Side-chain swaps in a minibinder against a cupin domain protein

The target was the (S)-ureidoglycine aminohydrolase cupin domain-containing protein from Burkholderiales.

Target sequence: MSIQIVHSSSTTNDLTNKGMVPVPLSEPACQIAALEVKVRERLDCKTGIWECSPGRFERQSASGEVMHILCGSGEFAARDGTVYAFKSGDTLFFPPDTYGTWTIQETLRKVYVLI

Starting minibinder sequence: QNESEFVKRMAEEQFLNILKKFENAKSEDDLEELEENLKQIMNYLKRRLRKVRREKKHTKDKKEREELEEEERFIMLILRAVMLLYAIFKRRRQ

This is the structural model for those sequences.
Amino acid sequence: MSIQIVHSSSTTNDLTNKGMVPVPLSEPACQIAALEVKVRERLDCKTGIWECSPGRFERQSASGEVMHILCGSGEFAARDGTVYAFKSGDTLFFPPDTYGTWTIQETLRKVYVLI
Amino acid sequence: QNESEFVKRMAEEQFLNILKKFENAKSEDDLEELEENLKQIMNYLKRRLRKVRREKKHTKDKKEREELEEEERFIMLILRAVMLLYAIFKRRRQ
Repeated sequence: MSIQIVHSSSTTNDLTNKGMVPVPLSEPACQIAALEVKVRERLDCKTGIWECSPGRFERQSASGEVMHILCGSGEFAARDGTVYAFKSGDTLFFPPDTYGTWTIQETLRKVYVLI
Repeated sequence: QNESEFVKRMAEEQFLNILKKFENAKSEDDLEELEENLKQIMNYLKRRLRKVRREKKHTKDKKEREELEEEERFIMLILRAVMLLYAIFKRRRQ
């Protein structure tokens, strides 16, 4: 069992391009890059670095999520009508079944843990 | 301007991306990502289909209804194709 380190998370070029978001709401569609970090003994726990280009798309995950914004800015519009703005340095705590729309204003990079 | 045309373009583009990913998938991580993407696309298309059917029932404009019928047929075509791809995917992983 060993500790895993992603050095210089905010600037690393080790992210893998994943293509367009599954449910885009704007053109051009947001493009994703990611580096998944697998935690041995907890492969059911998805963690990593995620990056997304500007645009709008639907949040599709039923999981709760903790995310720390390394770069960029955006907003999340929850289904109840509340709009949450965020930027570099912010940490977001999503409970399970949080649905809504992302608006990415400046290319966003985050550390995430699905819970 | 035309939400129907946007949805059709994006659905087609994402289906083509999924085909490319299916052809290029090599690792278990690739396969897990592909399965999740297929589920997300299927769920979206099902929701869109329900919305289109609801709107079609309430519109009184013949031209608008015909446009919604075209969108409905297209969404059903793509959804069936994605569901078939998902079934093939699951069979290969058994």

All structures and binding outcomes here were computed predictions, not measurements.

The first design carried Phe6His in helix 1. Applied to the starting sequence, which served as the parent, this swap was predicted to disfavor binding. Phe6 had rested against target Pro24, Leu25, Ser26 and Glu27, whereas the histidine variant could not be placed reliably. A smaller, more polar ring probably suited that loop less well.

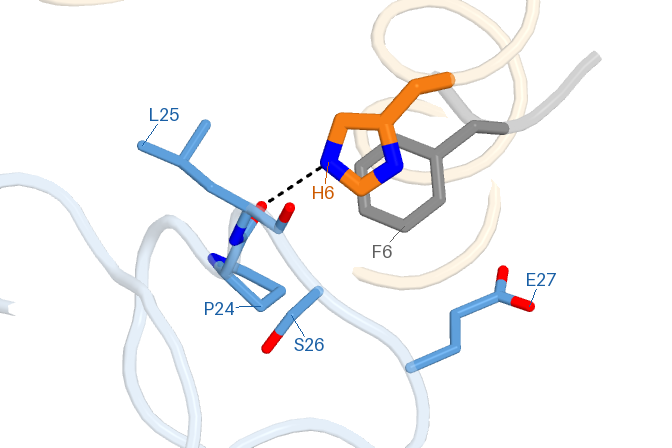
Phe6His near target Pro24, Leu25, Ser26 and Glu27, with the old side chain gray, the new one orange and target residues blue. Each close-up shows one of several predicted models, with close polar atoms joined by dashes; a bond that most other predictions lack is treated as absent in the text.

With Met10Ala, one turn along helix 1, the modeled complex seemed more loosely bound. Met10 had reached target Pro24 and Glu27, and with alanine the binding arrangement became uncertain. A lone methyl group was presumably too short to cover the proline ring.

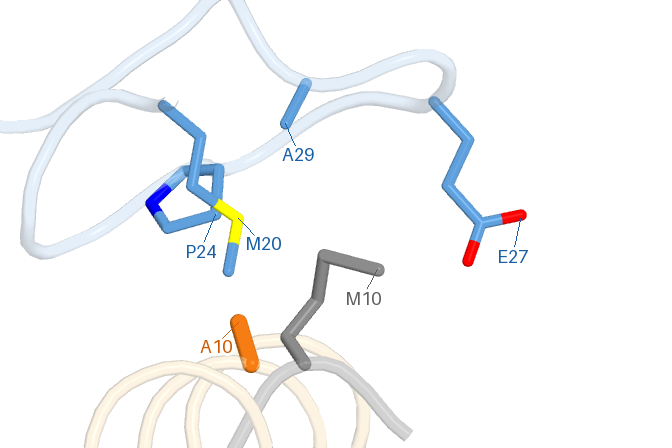
Met10Ala with target Met20, Pro24, Glu27 and Ala29.

For the Gln14Met variant, also in helix 1, the prediction was far better binding. Glutamine had lain against target Met20 and hydrogen-bonded to the Val21 backbone. Methionine instead settled on Val23 and Pro24, a nonpolar patch that likely suited its flexible, greasy chain. Elsewhere, binder Asn37 gained contact with target Pro22, and binder Tyr44 with target Leu25. Binder Lys21 lost its hydrogen bond to the target Lys18 backbone, while binder Glu33 and Gln40 stopped packing against target Lys18 and Pro22, respectively. This design became the parent.

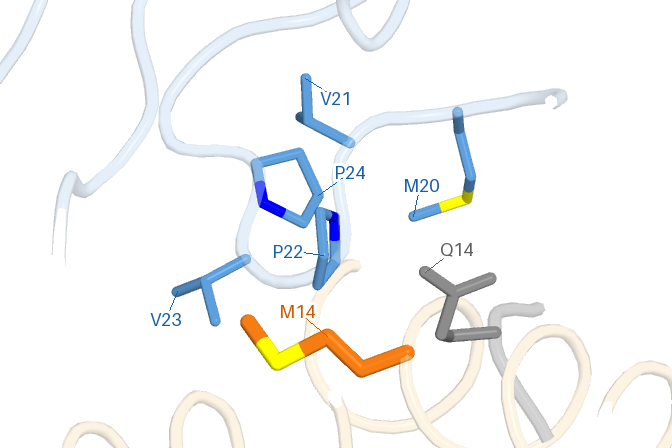
Gln14Met beside the target stretch from Met20 to Pro24.

Applied to the new parent, Tyr44Phe in helix 2 strongly disfavored predicted binding. Tyrosine had touched target Val23, Leu25 and Glu58, but phenylalanine kept only Val23, and binder Glu13 ended up near the similarly charged target Glu27. The hydroxyl may have helped seat the ring where nonpolar and polar surface met.

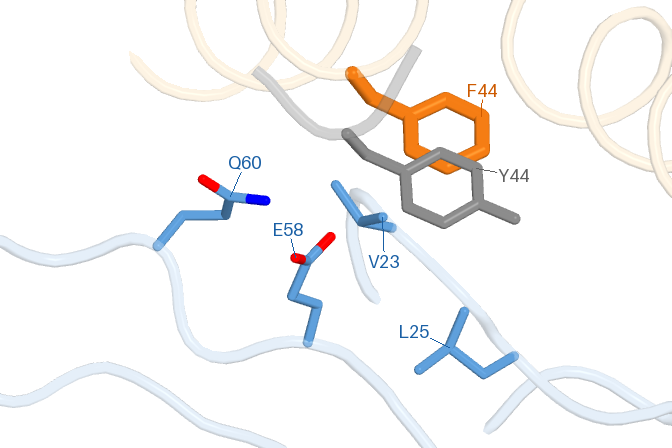
Tyr44Phe with target Val23, Leu25, Glu58 and Gln60.

With Gln40Thr in helix 2, the modeled complex seemed about as tightly bound as before. Glutamine had leaned on target Gln60, and the shorter threonine hydrogen-bonded to that residue's backbone. One modest interaction apparently replaced another, and the parent was kept.

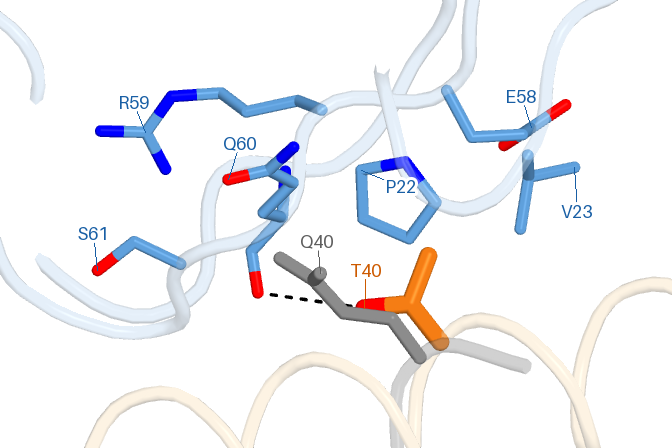
Gln40Thr with target Pro22, Val23 and Glu58 through Ser61.

The Glu32Ala variant, changed in helix 2, was expected to bind about as well as the parent. Glutamate had formed a salt bridge with target Lys46, while alanine made no lasting contact. Charge pairs can add little when water competes for both partners, which may have applied here. The swap was not carried forward.

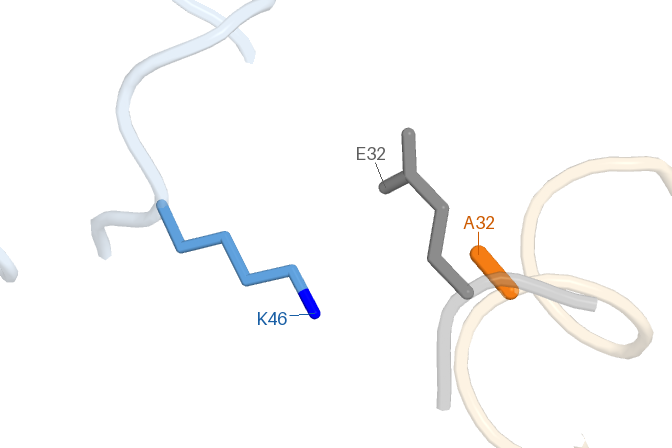
Glu32Ala with target Lys46.

Introduced into the parent, Met14His was predicted to disfavor binding heavily. Methionine's fit against target Val23 and Pro24 gave way to a complex with no dependable arrangement. A rigid, polar ring seemed a poor substitute for a pliable chain on this hydrophobic patch.

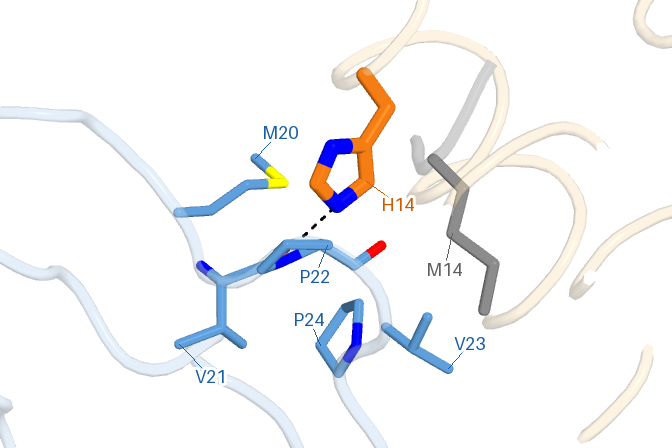
Met14His beside target Met20 through Pro24.

With Arg47Trp in helix 2, the computed complex seemed just as tightly bound. Arginine had paired with target Glu58 but also pressed against the positively charged target Arg79. Tryptophan kept the Arg79 contact, so losing an attraction and a repulsion together may have evened out. Binder Tyr44 also traded target Leu25 for Gln60, and binder Phe6 lost target Ser26. The parent kept its arginine.

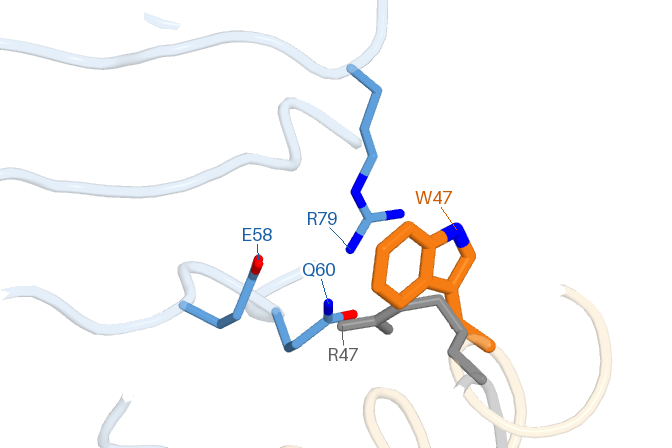
Arg47Trp with target Glu58, Gln60 and Arg79.

For the Glu33Arg variant in helix 2, the prediction was weaker binding. Glutamate had made a salt bridge with target Lys18, and the reversal put a positive charge beside that lysine. Arginine found a new partner in the target's Glu36, but this apparently did not make up the loss.

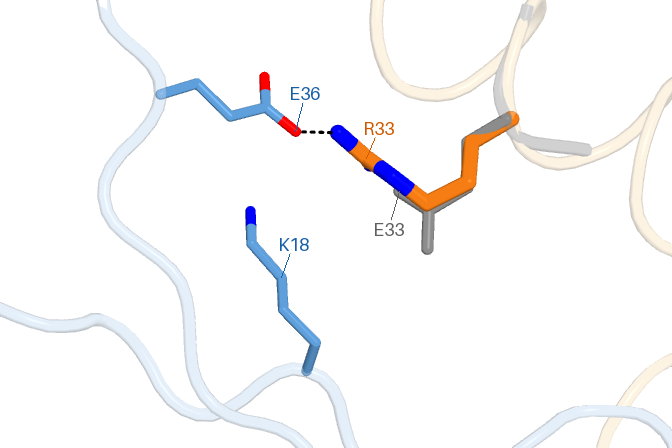
Glu33Arg with the target's Lys18 and Glu36.

Applied to helix 2 of the parent, Ile41Met sharply disfavored modeled binding. Both side chains only grazed target Pro22 and Val23, so the contacts did not explain the drop. The branched shape of isoleucine may have mattered for packing within the binder.

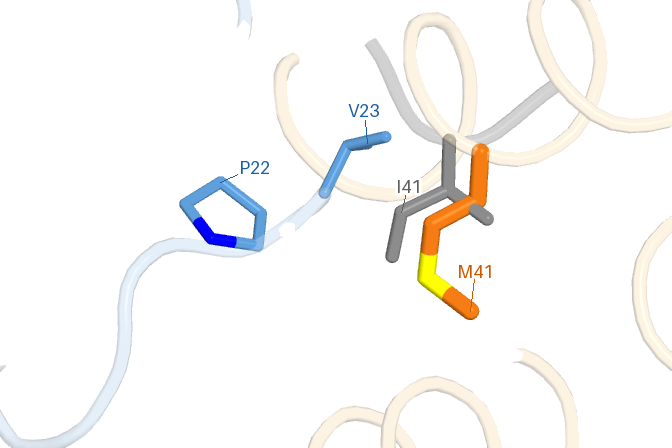
Ile41Met with target Pro22 and Val23.

With Arg9Leu in helix 1, the predicted complex seemed more loosely bound. Arginine had formed a salt bridge with target Glu27, whereas leucine merely lay against it, and binder Glu13 now sat close to the same acid. This part of the target loop appeared to prefer a positive partner.

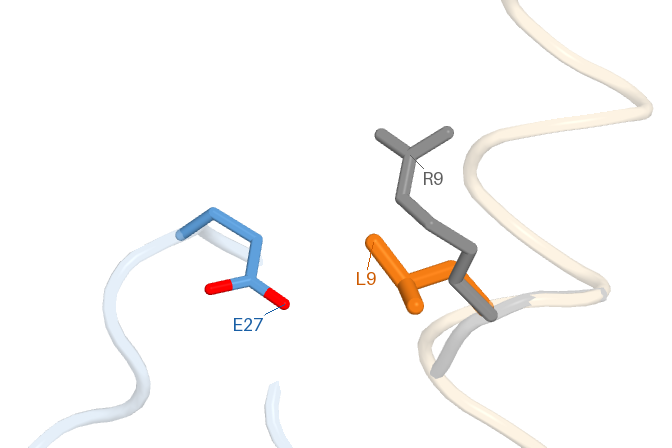
Arg9Leu with target Glu27.

The Asn43Tyr variant, altered in helix 2, was predicted to bind about the same as the parent. Asparagine had no persistent partner on the target. Tyrosine reached target Gln60 and Arg79 and hydrogen-bonded to the latter, but the cost of taking water from those polar groups may have offset the gain. The swap was not kept.

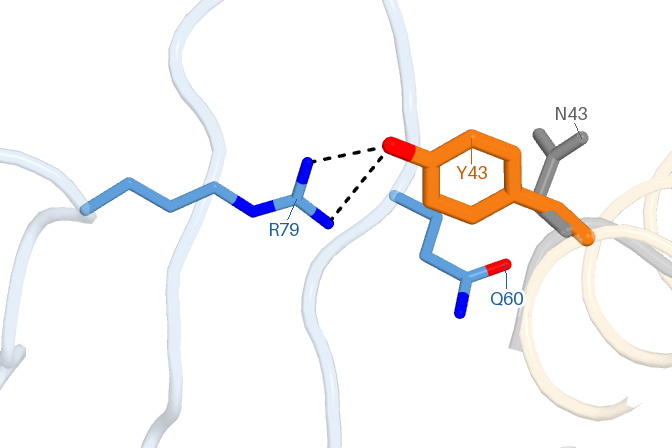
Asn43Tyr with target Gln60 and Arg79.

Made in the parent, Phe6Tyr disfavored computed binding. Tyrosine preserved the contacts with target Leu25, Ser26 and Glu27 and added hydrogen bonds to their backbone, while binder Glu13 drew near the like charge of target Glu27. Together with the histidine result, this suggested that position 6 preferred a wholly nonpolar ring, even with hydrogen bonds on offer.

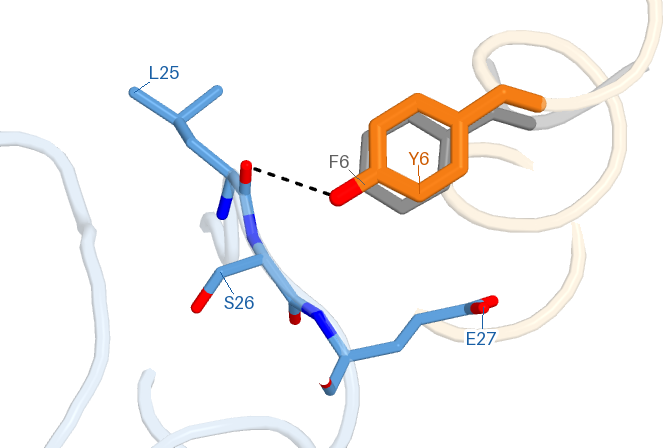
Phe6Tyr with target Leu25, Ser26 and Glu27.

With Lys39Val in helix 2, the modeled complex seemed neither tighter nor looser, and the parent stood. Neither residue engaged the target steadily. Binder Glu13 approached target Glu27 here too, which suggested that this approach alone did not account for the losses in other designs.

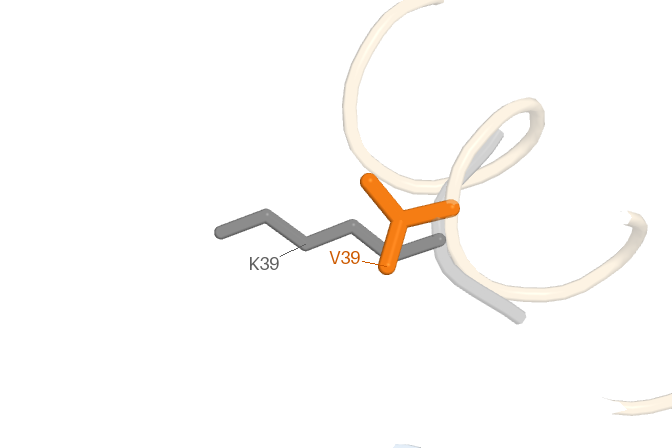
Lys39Val, with no target residue close enough to be drawn.

For the Met10Tyr variant, the prediction was far worse binding. Methionine had covered target Pro24 in the parent, and with tyrosine no trustworthy placement emerged. Since alanine had also lost ground, the site seemed to need both reach and flexibility, which a bulky, rigid ring could not supply together.

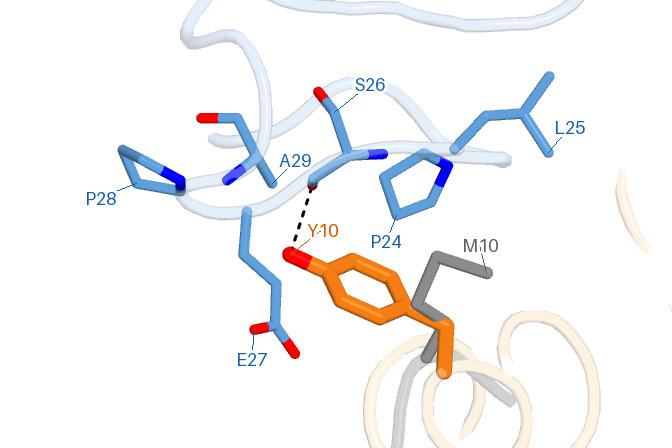
Met10Tyr beside target Pro24 through Ala29.

Applied to the parent, Tyr44Arg was predicted to disfavor binding severely. The tyrosine had lain across target Val23, Leu25 and Glu58, but the arginine variant's position on the target was uncertain. Even with an acid nearby, a charged chain probably could not replace a ring against valine and leucine.

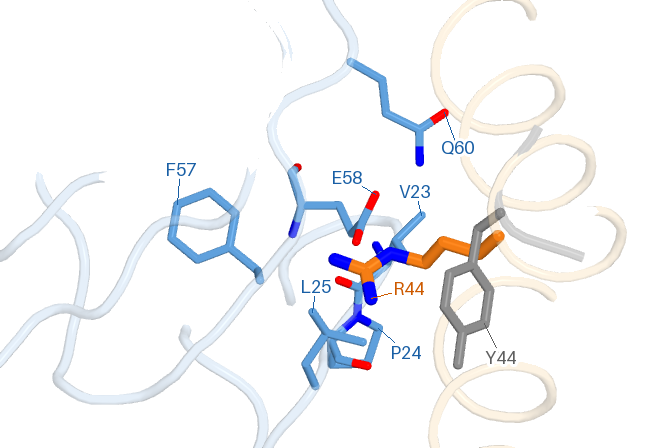
Tyr44Arg laid onto the parent's pose, with target Val23, Pro24, Leu25, Phe57, Glu58 and Gln60.

With Met14Tyr, the computed complex seemed much more loosely bound. Tyrosine retained methionine's contacts with target Val23 and Pro24 and even hydrogen-bonded to the Pro24 backbone, so the contacts alone gave no explanation. Like glutamine and histidine, it may have been too polar or poorly shaped for the site.

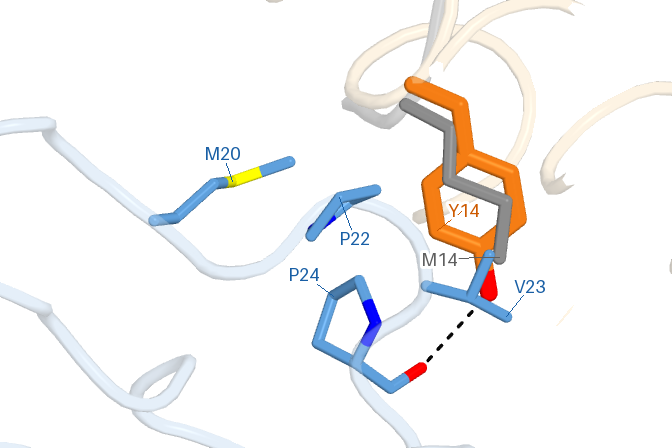
Met14Tyr with target Met20, Pro22, Val23 and Pro24.

The Glu36Asp variant, changed in the binder's helix 2, was predicted to bind the target better. Glutamate had only brushed target Ser61, and aspartate, with the same charge on a shorter chain, made no sustained contact. Drawing an unpaired charge back from the interface might have helped, though the contacts did not establish a cause. This design, which also carried Met14, became the parent.

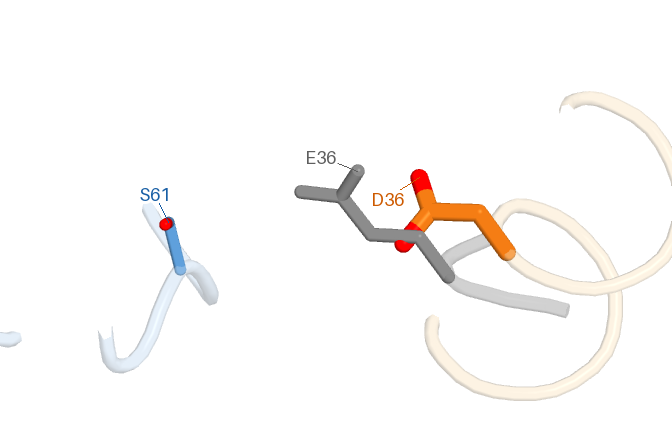
Binder swap Glu36Asp with target Ser61.

Applied to this updated parent, Tyr44Phe disfavored predicted binding, though less steeply than before. Tyrosine had touched target Val23 and Leu25. Phenylalanine kept both and added Glu58, while binder Met14 gained target Pro22. These contacts did not account for the loss, but the preference for tyrosine held in both backgrounds.

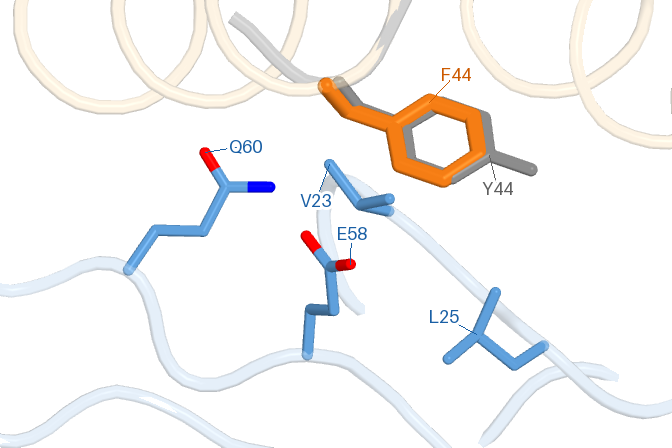
Tyr44Phe in the Asp36 parent, with target Val23, Leu25, Glu58 and Gln60.

The best design overall was Gln14Met/Glu36Asp. Its interface was modeled with confidence, and it was predicted to bind far better than the starting minibinder.

Final sequence: QNESEFVKRMAEEMFLNILKKFENAKSEDDLEELEDNLKQIMNYLKRRLRKVRREKKHTKDKKEREELEEEERFIMLILRAVMLLYAIFKRRRQ

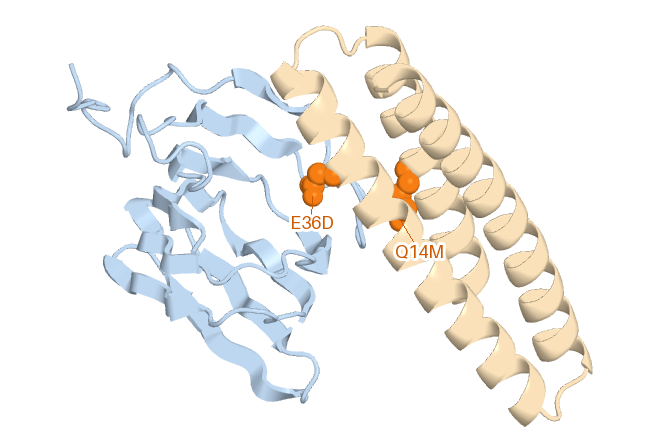
The whole final complex, with the target pale blue, the binder pale orange and the Gln14Met/Glu36Asp side chains as orange spheres.

Taken together, the predictions favored a binder that covered the target loop from Pro22 to Glu27 with well-fitted, largely nonpolar side chains. On helix 1, that meant phenylalanine at position 6 against Leu25 through Glu27, and flexible methionines at positions 10 and 14 around Pro24, the latter also covering Val23. On helix 2, it meant tyrosine at position 44 over Val23 and Leu25, and isoleucine at position 41 beside Pro22.

Around that core, the predictions favored a positive residue at binder position 9 facing target Glu27, a negative one at position 33 facing target Lys18, and the shorter acid at position 36. Binder positions 32, 39, 40, 43 and 47 tolerated the swaps tried without benefiting from them. The models argued against polar rings at positions 6, 10 and 14, shrinking Met10, exchanging Ile41 for methionine, removing the hydroxyl or ring of Tyr44, and breaking the charge pairs of Arg9 and Glu33. Extra hydrogen bonds were no assurance of tighter predicted binding, which seemed to depend more on side-chain shape and polarity along the loop.